# Designing a minibinder for CyaY

The target is the iron-sulfur cluster assembly protein CyaY from Sutterellaceae.

Target sequence: MTETEFLEASEALMQQVENAVDAAELDVECDRTGNVLTIEADSGEQIVINRHTPTQQMWLATRKGGLHFENSDGKWRNTRDGTTFESALQAALNFVCEEDVSFSLD

Starting binder: QKKESKEELKKKIEELEKKIAEDFKTFLKLLKIFFKMVKKFGKSLKSPGNSIEDLLLEMKWIFFIFYNAETQFIEMISLAKELEKVLEELKKQQ

Modelled complex:
Amino acid sequence: MTETEFLEASEALMQQVENAVDAAELDVECDRTGNVLTIEADSGEQIVINRHTPTQQMWLATRKGGLHFENSDGKWRNTRDGTTFESALQAALNFVCEEDVSFSLD
Amino acid sequence: QKKESKEELKKKIEELEKKIAEDFKTFLKLLKIFFKMVKKFGKSLKSPGNSIEDLLLEMKWIFFIFYNAETQFIEMISLAKELEKVLEELKKQQ
Repeated sequence: MTETEFLEASEALMQQVENAVDAAELDVECDRTGNVLTIEADSGEQIVINRHTPTQQMWLATRKGGLHFENSDGKWRNTRDGTTFESALQAALNFVCEEDVSFSLD
Repeated sequence: QKKESKEELKKKIEELEKKIAEDFKTFLKLLKIFFKMVKKFGKSLKSPGNSIEDLLLEMKWIFFIFYNAETQFIEMISLAKELEKVLEELKKQQ
């Protein structure tokens, strides 16, 4: 994947996340600064999503740990087990919001 | 022998400056998160009822954020070195 392709795909993903969180009307604050997108719940728990250009990965982290995702054929998958970014984000949102939340990356 | 025009070099400078600015903003944001988590960890150490396992997870989180900040800083330095080379080339073309 070229750097330009990575930057375009990662930008699209971060925009999808912002749009999905807003559309779901979750009780969280979403902030984009540089290559970092943070989602903060009232508890002070955060999801940190980071575009990591040197490795061409998207990173997702909470207090429970950090995950790395690579793009293959237009899909972002965990480098260790192949699970999708959407699945990991769902788990992260459930954790920081302390409840099962509904959202979609459509 | 590929020789870039003055216009091509100026565009490259602008692109590098934008990338460096984004990396700097990213670095600063990650540092803010790092210090916020360190402060929260200090409170967790004082609070009864936190398991050792929970404290270790907080430490892993802090180290992950610090590592992320470090890699952004290193990338920014690499881009700054590239910018310096492009500026030198532009000077040579007057």

All structures and effects described here come from a computational model, so they are plausible but unverified predictions.

## The binder's two contact helices

The first candidate is Glu22Ala/Lys25Leu/Trp61Phe. In binder helix 1, Glu22 grazes target Gly34, Asn35 and Arg51, and Lys25 grazes target Thr33. In helix 2, Trp61 rests against target Val48, Ala61, Thr62 and Arg63. The predicted interaction is strengthened, and this variant becomes the parent sequence. Phe61 keeps the same partners, suggesting that a smaller ring suffices, while Ala22 and Leu25 remain peripheral. The contacts do not explain the gain.

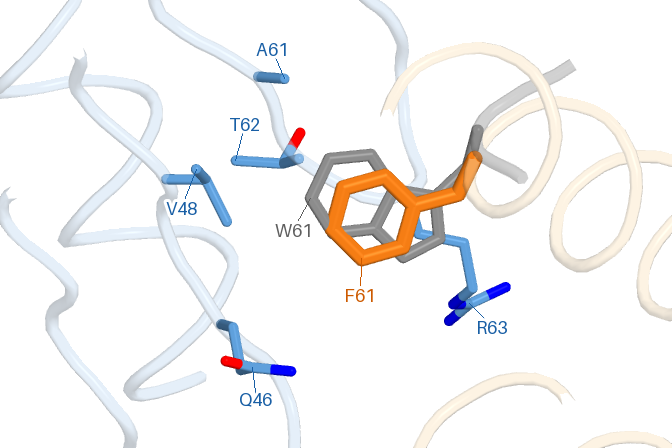
Trp61Phe beside target Val48, Ala61 and Arg63, with the old side chain gray, the new one orange and target residues blue. Here and below, any dashes link polar atoms that lie close in one sampled model; some don't hold up in repeat predictions, and the text doesn't count them.

Leu30Tyr/Glu58Tyr/Gln72Glu/Glu75Asp alters both helices. Leu30 touches target Val36, Glu58 meets target Arg63, Gln72 brushes target Asn35 and Asn50 through His52, and Glu75 lies against target Thr53 and Pro54. Carrying these mutations, the binder is severely impaired in predicted binding. The model cannot place it reliably, so any cause is a guess; tyrosine may crowd Val36.

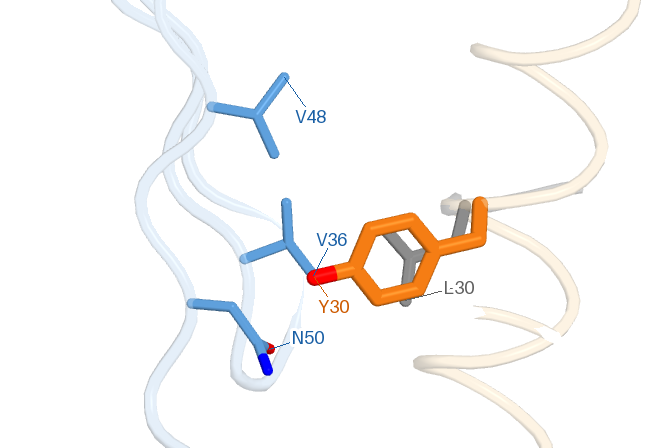
Leu30Tyr near target Val36, Val48 and Asn50.

In Thr26Leu/Leu30Glu/Leu57Trp, the original threonine hydrogen-bonds to the backbone of target Asn35 and, like Leu30, contacts target Val36. Leu57 only skims target Arg63. Our model estimates that the mutations greatly diminish binding, leaving no dependable pose. Added bulk at 26 or a charge beside the nonpolar valine could be responsible.

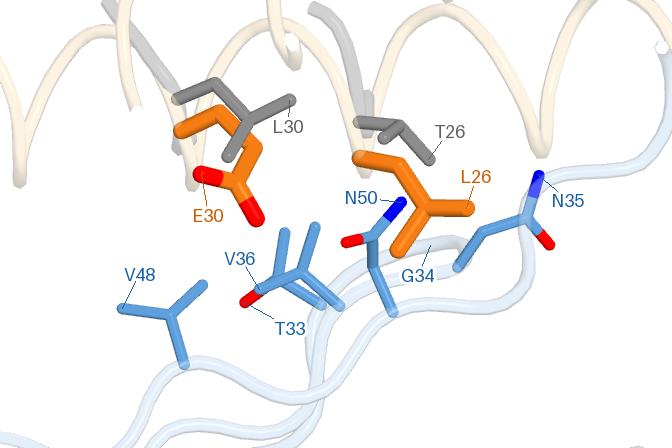
Thr26Leu/Leu30Glu overlaid on the parent's pose, near target Asn35 and Val36.

Ala22Tyr/Ile65Trp/Tyr67Ile replaces an alanine that grazes target Gly34 and Asn35, an isoleucine against target Val48, and a tyrosine against target Trp59. The predicted effect on binding is strongly negative, and the docking becomes uncertain. Large rings may not fit at 22 or 65, and isoleucine may be a poor substitute for an aromatic partner to Trp59.

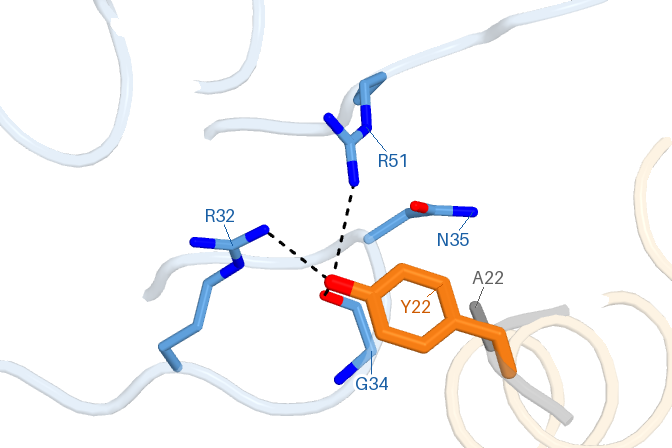
Ala22Tyr near target Gly34, Asn35 and Arg51.

## Helix 2 and the target's sheet

Next comes Leu57Glu/Phe61Arg/Ile65Met. Leu57 skims target Arg63, Phe61 covers the target patch of Val48 and Ala61 through Arg63, and Ile65 also meets Val48. The modelled interaction is much weakened, with no trustworthy arrangement. Arginine is a plausible culprit, since it brings positive charge to a largely nonpolar patch bordered by Arg63.

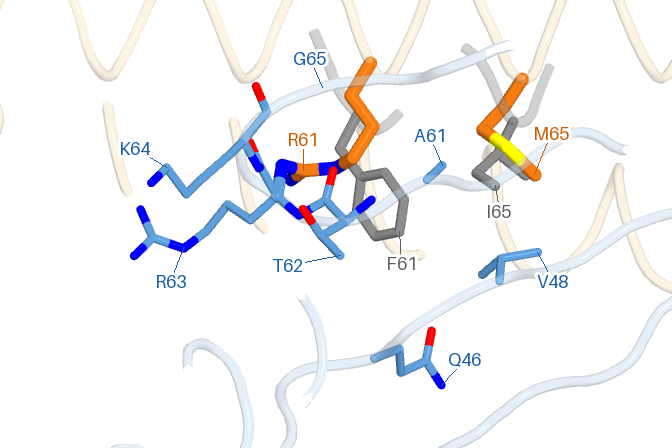
Phe61Arg/Ile65Met near target Val48, Ala61 and Arg63.

Leu30Ala/Lys36Gln/Phe64Tyr/Glu75Met touches scattered sites. Leu30 contacts target Val36, and Lys36 forms a salt bridge with target Glu40. Phe64 sits on target Trp59, Ala61 and Gly66, and Glu75 on target Thr53 and Pro54. This binder is predicted to bind far worse than the parent sequence, and its position is unresolved. Lost packing at 30 or a poorly accommodated hydroxyl at 64 might contribute.

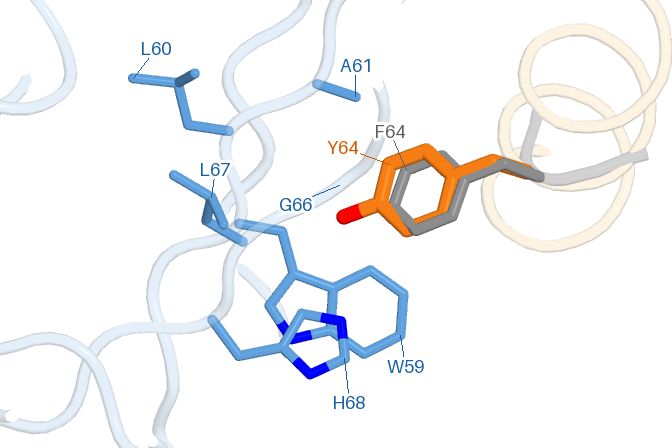
Phe64Tyr near target Trp59, Ala61 and Gly66.

Leu30Ala/Asp54Asn/Glu58Arg again trims the leucine on target Val36. It also replaces Asp54, which forms a salt bridge with target Arg63, and Glu58, which lies against that arginine. The model estimates sharply diminished binding and offers no reliable complex. Swapping nearby negative charges for a positive one could repel Arg63, though Leu30Ala may also matter.

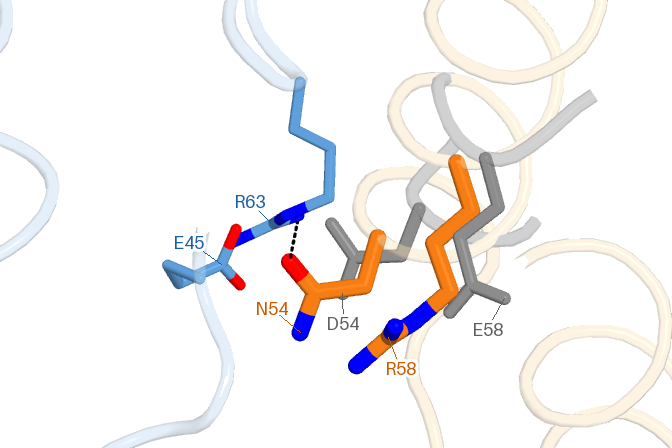
Glu58Arg/Asp54Asn near target Glu45 and Arg63.

In Leu25Ser/Asp54Glu/Phe61Asp, the outgoing leucine brushes target Thr33 and Gly34, the aspartate pairs with target Arg63, and the phenylalanine covers the target's Val48 patch. The computed effect on binding is heavily negative, with no convincing pose. Asp54Glu keeps its charge, so suspicion falls more on Asp61, which is short, charged and ill suited to nonpolar packing.

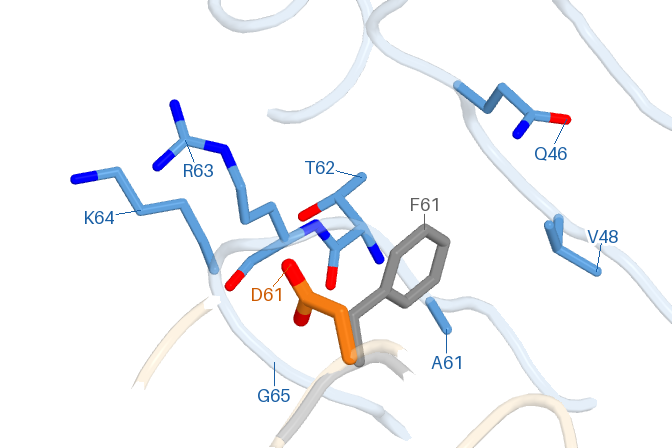
Phe61Asp overlaid on the parent's pose, near target Val48, Ala61 and Arg63.

## Around target Val48, Trp59 and Arg63

Ile33Lys changes just one helix 1 residue, which rests on target Val48. The predicted interaction is greatly weakened, and the binder has no well-defined placement. This mutation alone is enough, probably because it puts a charge where the interface needs a hydrophobic group.

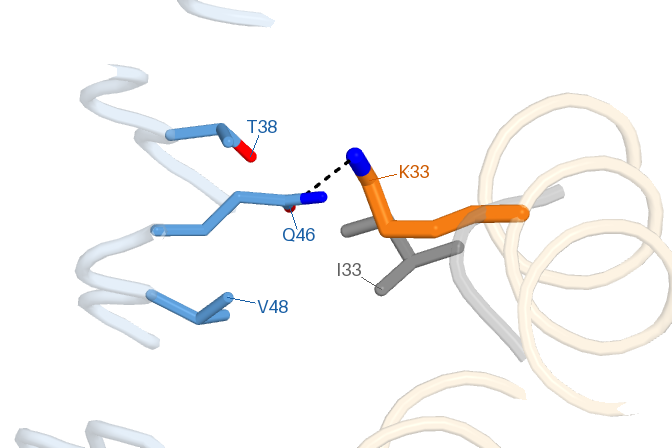
Ile33Lys near target Thr38, Gln46 and Val48.

Lys29Trp/Leu57Ile/Phe61Val replaces a lysine that forms a salt bridge with target Asp31 and lies along target Thr33 and Val36. Leu57 grazes target Arg63, and Phe61 spans the target's Val48 patch. The resulting binder is badly impaired in modelled binding and cannot be docked with confidence. Tryptophan cannot make the salt bridge, and valine may be too small for the patch.

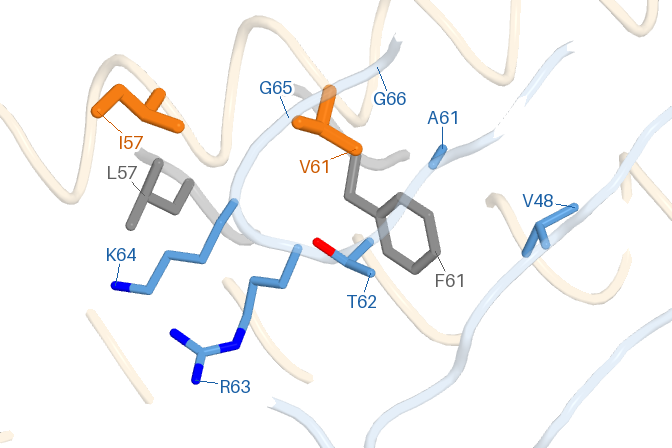
Phe61Val/Leu57Ile near target Val48, Ala61 and Arg63.

Phe64Pro removes the ring lying on target Trp59, Ala61 and Gly66. Our model estimates a steep drop in binding and finds no credible pose. Proline offers less contact surface and lacks the backbone NH a helix needs, so both packing and helix 2 itself may suffer.

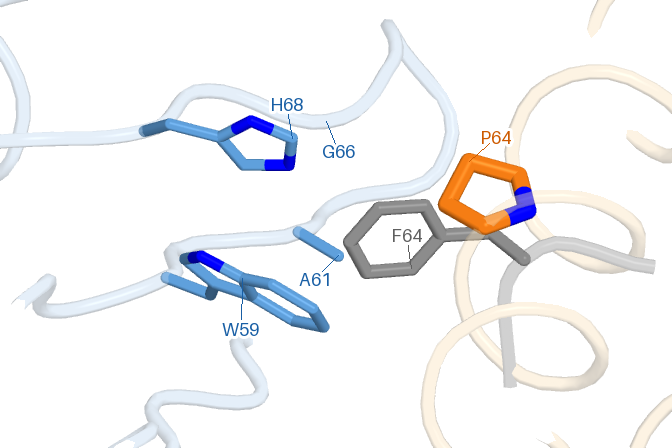
Phe64Pro near target Trp59, Ala61 and Gly66.

Leu57Glu now appears alone, replacing the leucine that skims target Arg63. Its predicted effect on binding is positive, and it joins the parent sequence. Glu57 packs against target Arg63 and Lys64 and forms salt bridges with both, while binder Glu75 gains a hydrogen bond to target Thr53. An acid likely suits this basic loop, and the earlier loss with Leu57Glu/Phe61Arg/Ile65Met now points to the other mutations.

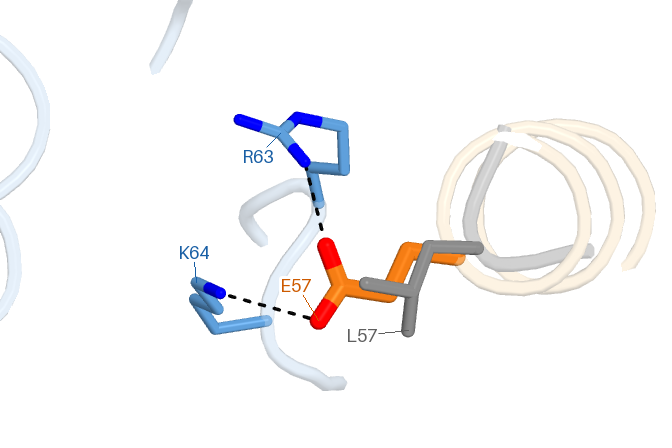
Leu57Glu beside target Arg63 and Lys64.

## Along the target's strands

In Glu15Ile/Phe24Gln/Ile65Val/Asn68Met, the first two positions make no lasting target contact. Ile65 meets target Val48, while Asn68 hydrogen-bonds to target Asn50 and touches target Trp59. The modelled interaction is strengthened, and all four mutations are carried forward. Positions 15 and 24 stay out of contact, and Val65 only grazes Val48, but Met68 lies across Val48, Asn50 and Trp59. Its flexible, nonpolar chain may more than repay the lost hydrogen bond, although its contribution is not isolated.

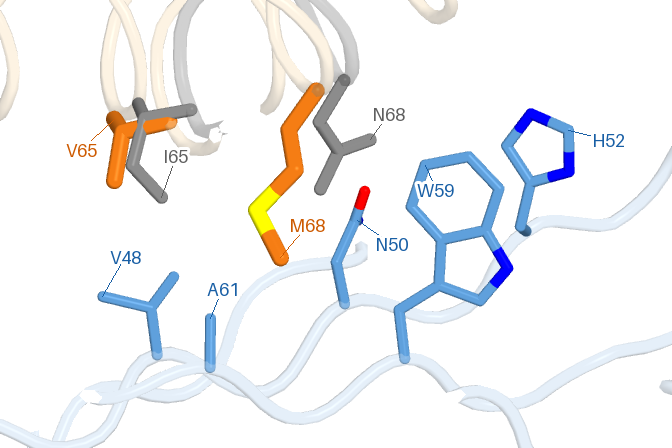
Asn68Met/Ile65Val near target Val48, Asn50 and Trp59.

Phe61Tyr/Phe64Leu/Met68Trp reworks that same face. Phe61 now contacts target Gln46 as well as its earlier patch, Phe64 sits on target Trp59, Ala61 and Gly66, and Met68 spans target Val48, Asn50 and Trp59. With these changes, predicted binding is far poorer than the parent's. Tyr61 hydrogen-bonds to the Gln46 backbone but leaves Val48, and Leu64 hardly reaches the target. Trp68 extends to target Leu60 and Ala61, while binder Tyr67 loses Trp59. Binder Lys40 gains a salt bridge with target Glu45, but the new contacts apparently cannot offset the lost aromatic packing.

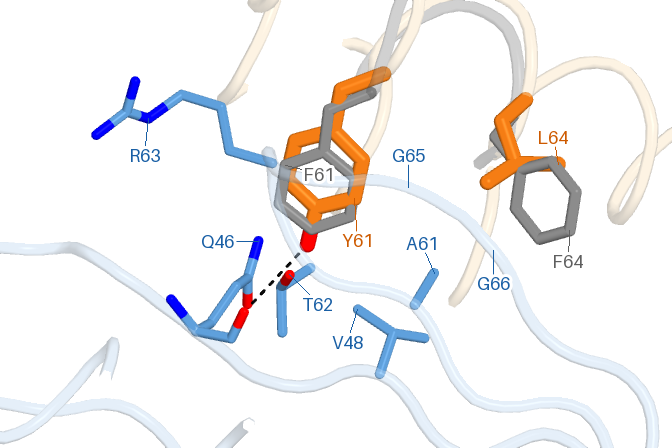
Phe61Tyr/Phe64Leu near target Gln46, Val48, Ala61 and Gly66.

Lys36Arg/Phe61Tyr/Thr71Arg pairs the same phenylalanine swap with changes to a lysine bridging target Glu40 and a threonine resting on target His52. The model estimates that this diminishes binding. Arg36 keeps the salt bridge, and Arg71 contacts both His52 and target Trp59. Tyr61 again trades Val48 packing for a backbone hydrogen bond, and binder Lys40 sits near the like-charged target Arg63. Either could explain the loss.

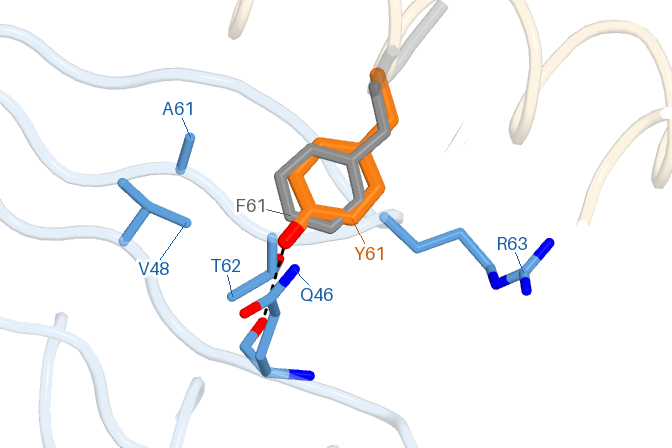
Phe61Tyr near target Gln46, Val48 and Arg63.

## The loop at target Asn35

Lys19Gln/Asp23Asn/Thr26Gly changes a row of polar residues in helix 1. Lys19 forms a salt bridge with target Glu3, Asp23 hydrogen-bonds to target Asn35, and Thr26 bonds to that residue's backbone and contacts target Val36. The computed effect on binding is positive, so these mutations are kept.

Those polar bonds disappear: Gln19 rests on target Leu7, while Asn23 and Gly26 only brush the target. Binder Ala22, however, now packs against target Gly34 and makes a backbone-to-backbone hydrogen bond with Asn35, and binder Leu25 settles on target Thr33. Elsewhere, binder Lys36 loses its bridge to target Glu40, and binder Phe64 loses target Trp59. Removing the side chain at 26 may let the helix approach the loop more closely.

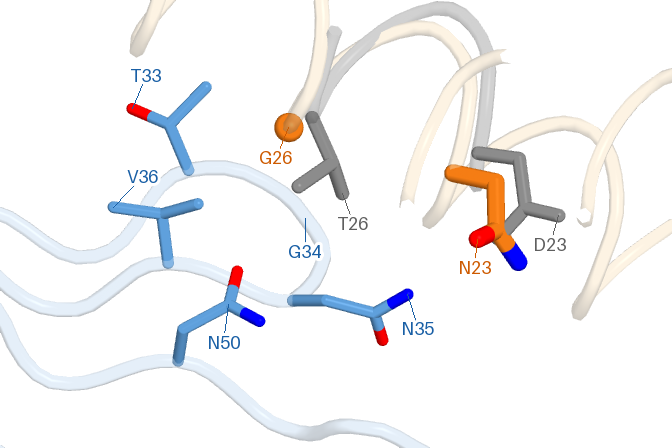
Thr26Gly/Asp23Asn near target Gly34, Asn35 and Val36.

## What CyaY wants from a binder

That candidate is the best overall, with a confidently modelled interface and far better predicted binding than the starting design.

Final binder: QKKESKEELKKKIEILEKQIAANQLGFLKLLKIFFKMVKKFGKSLKSPGNSIEDLLEEMKFIFFVFYMAETQFIEMISLAKELEKVLEELKKQQ

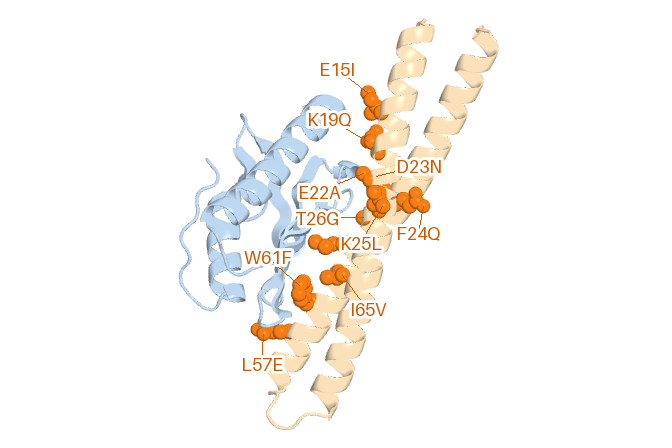
The final complex, with the target pale blue, the binder pale orange and side chains that differ from the start shown as orange spheres.

The predictions favor a nonpolar center on binder helix 2: Phe61 over target Val48 and Ala61, Phe64 on target Ala61, Gly66 and His68, and Tyr67 and Met68 against target Trp59. At the edges, they favor complementary charges, with binder Glu57 facing target Arg63 and Lys64, and binder Lys29 facing target Asp31. Binder Gln72 adds hydrogen bonds to target Asn35, Asn50 and the Arg51 backbone.

On helix 1, the model prefers small residues at 22 and 26 beside the target's Gly34–Asn35 loop, leucine at 30 against target Val36, and a hydrophobic residue at 33.

The clearest things to avoid are lysine at binder position 33 and proline at 64, each predicted to be very damaging alone. Evidence from combined mutations also argues, less firmly, against charged, small or hydroxyl-bearing residues at 61, replacing Leu30, adding bulk near the Asn35 loop, and placing positive charge near target Arg63.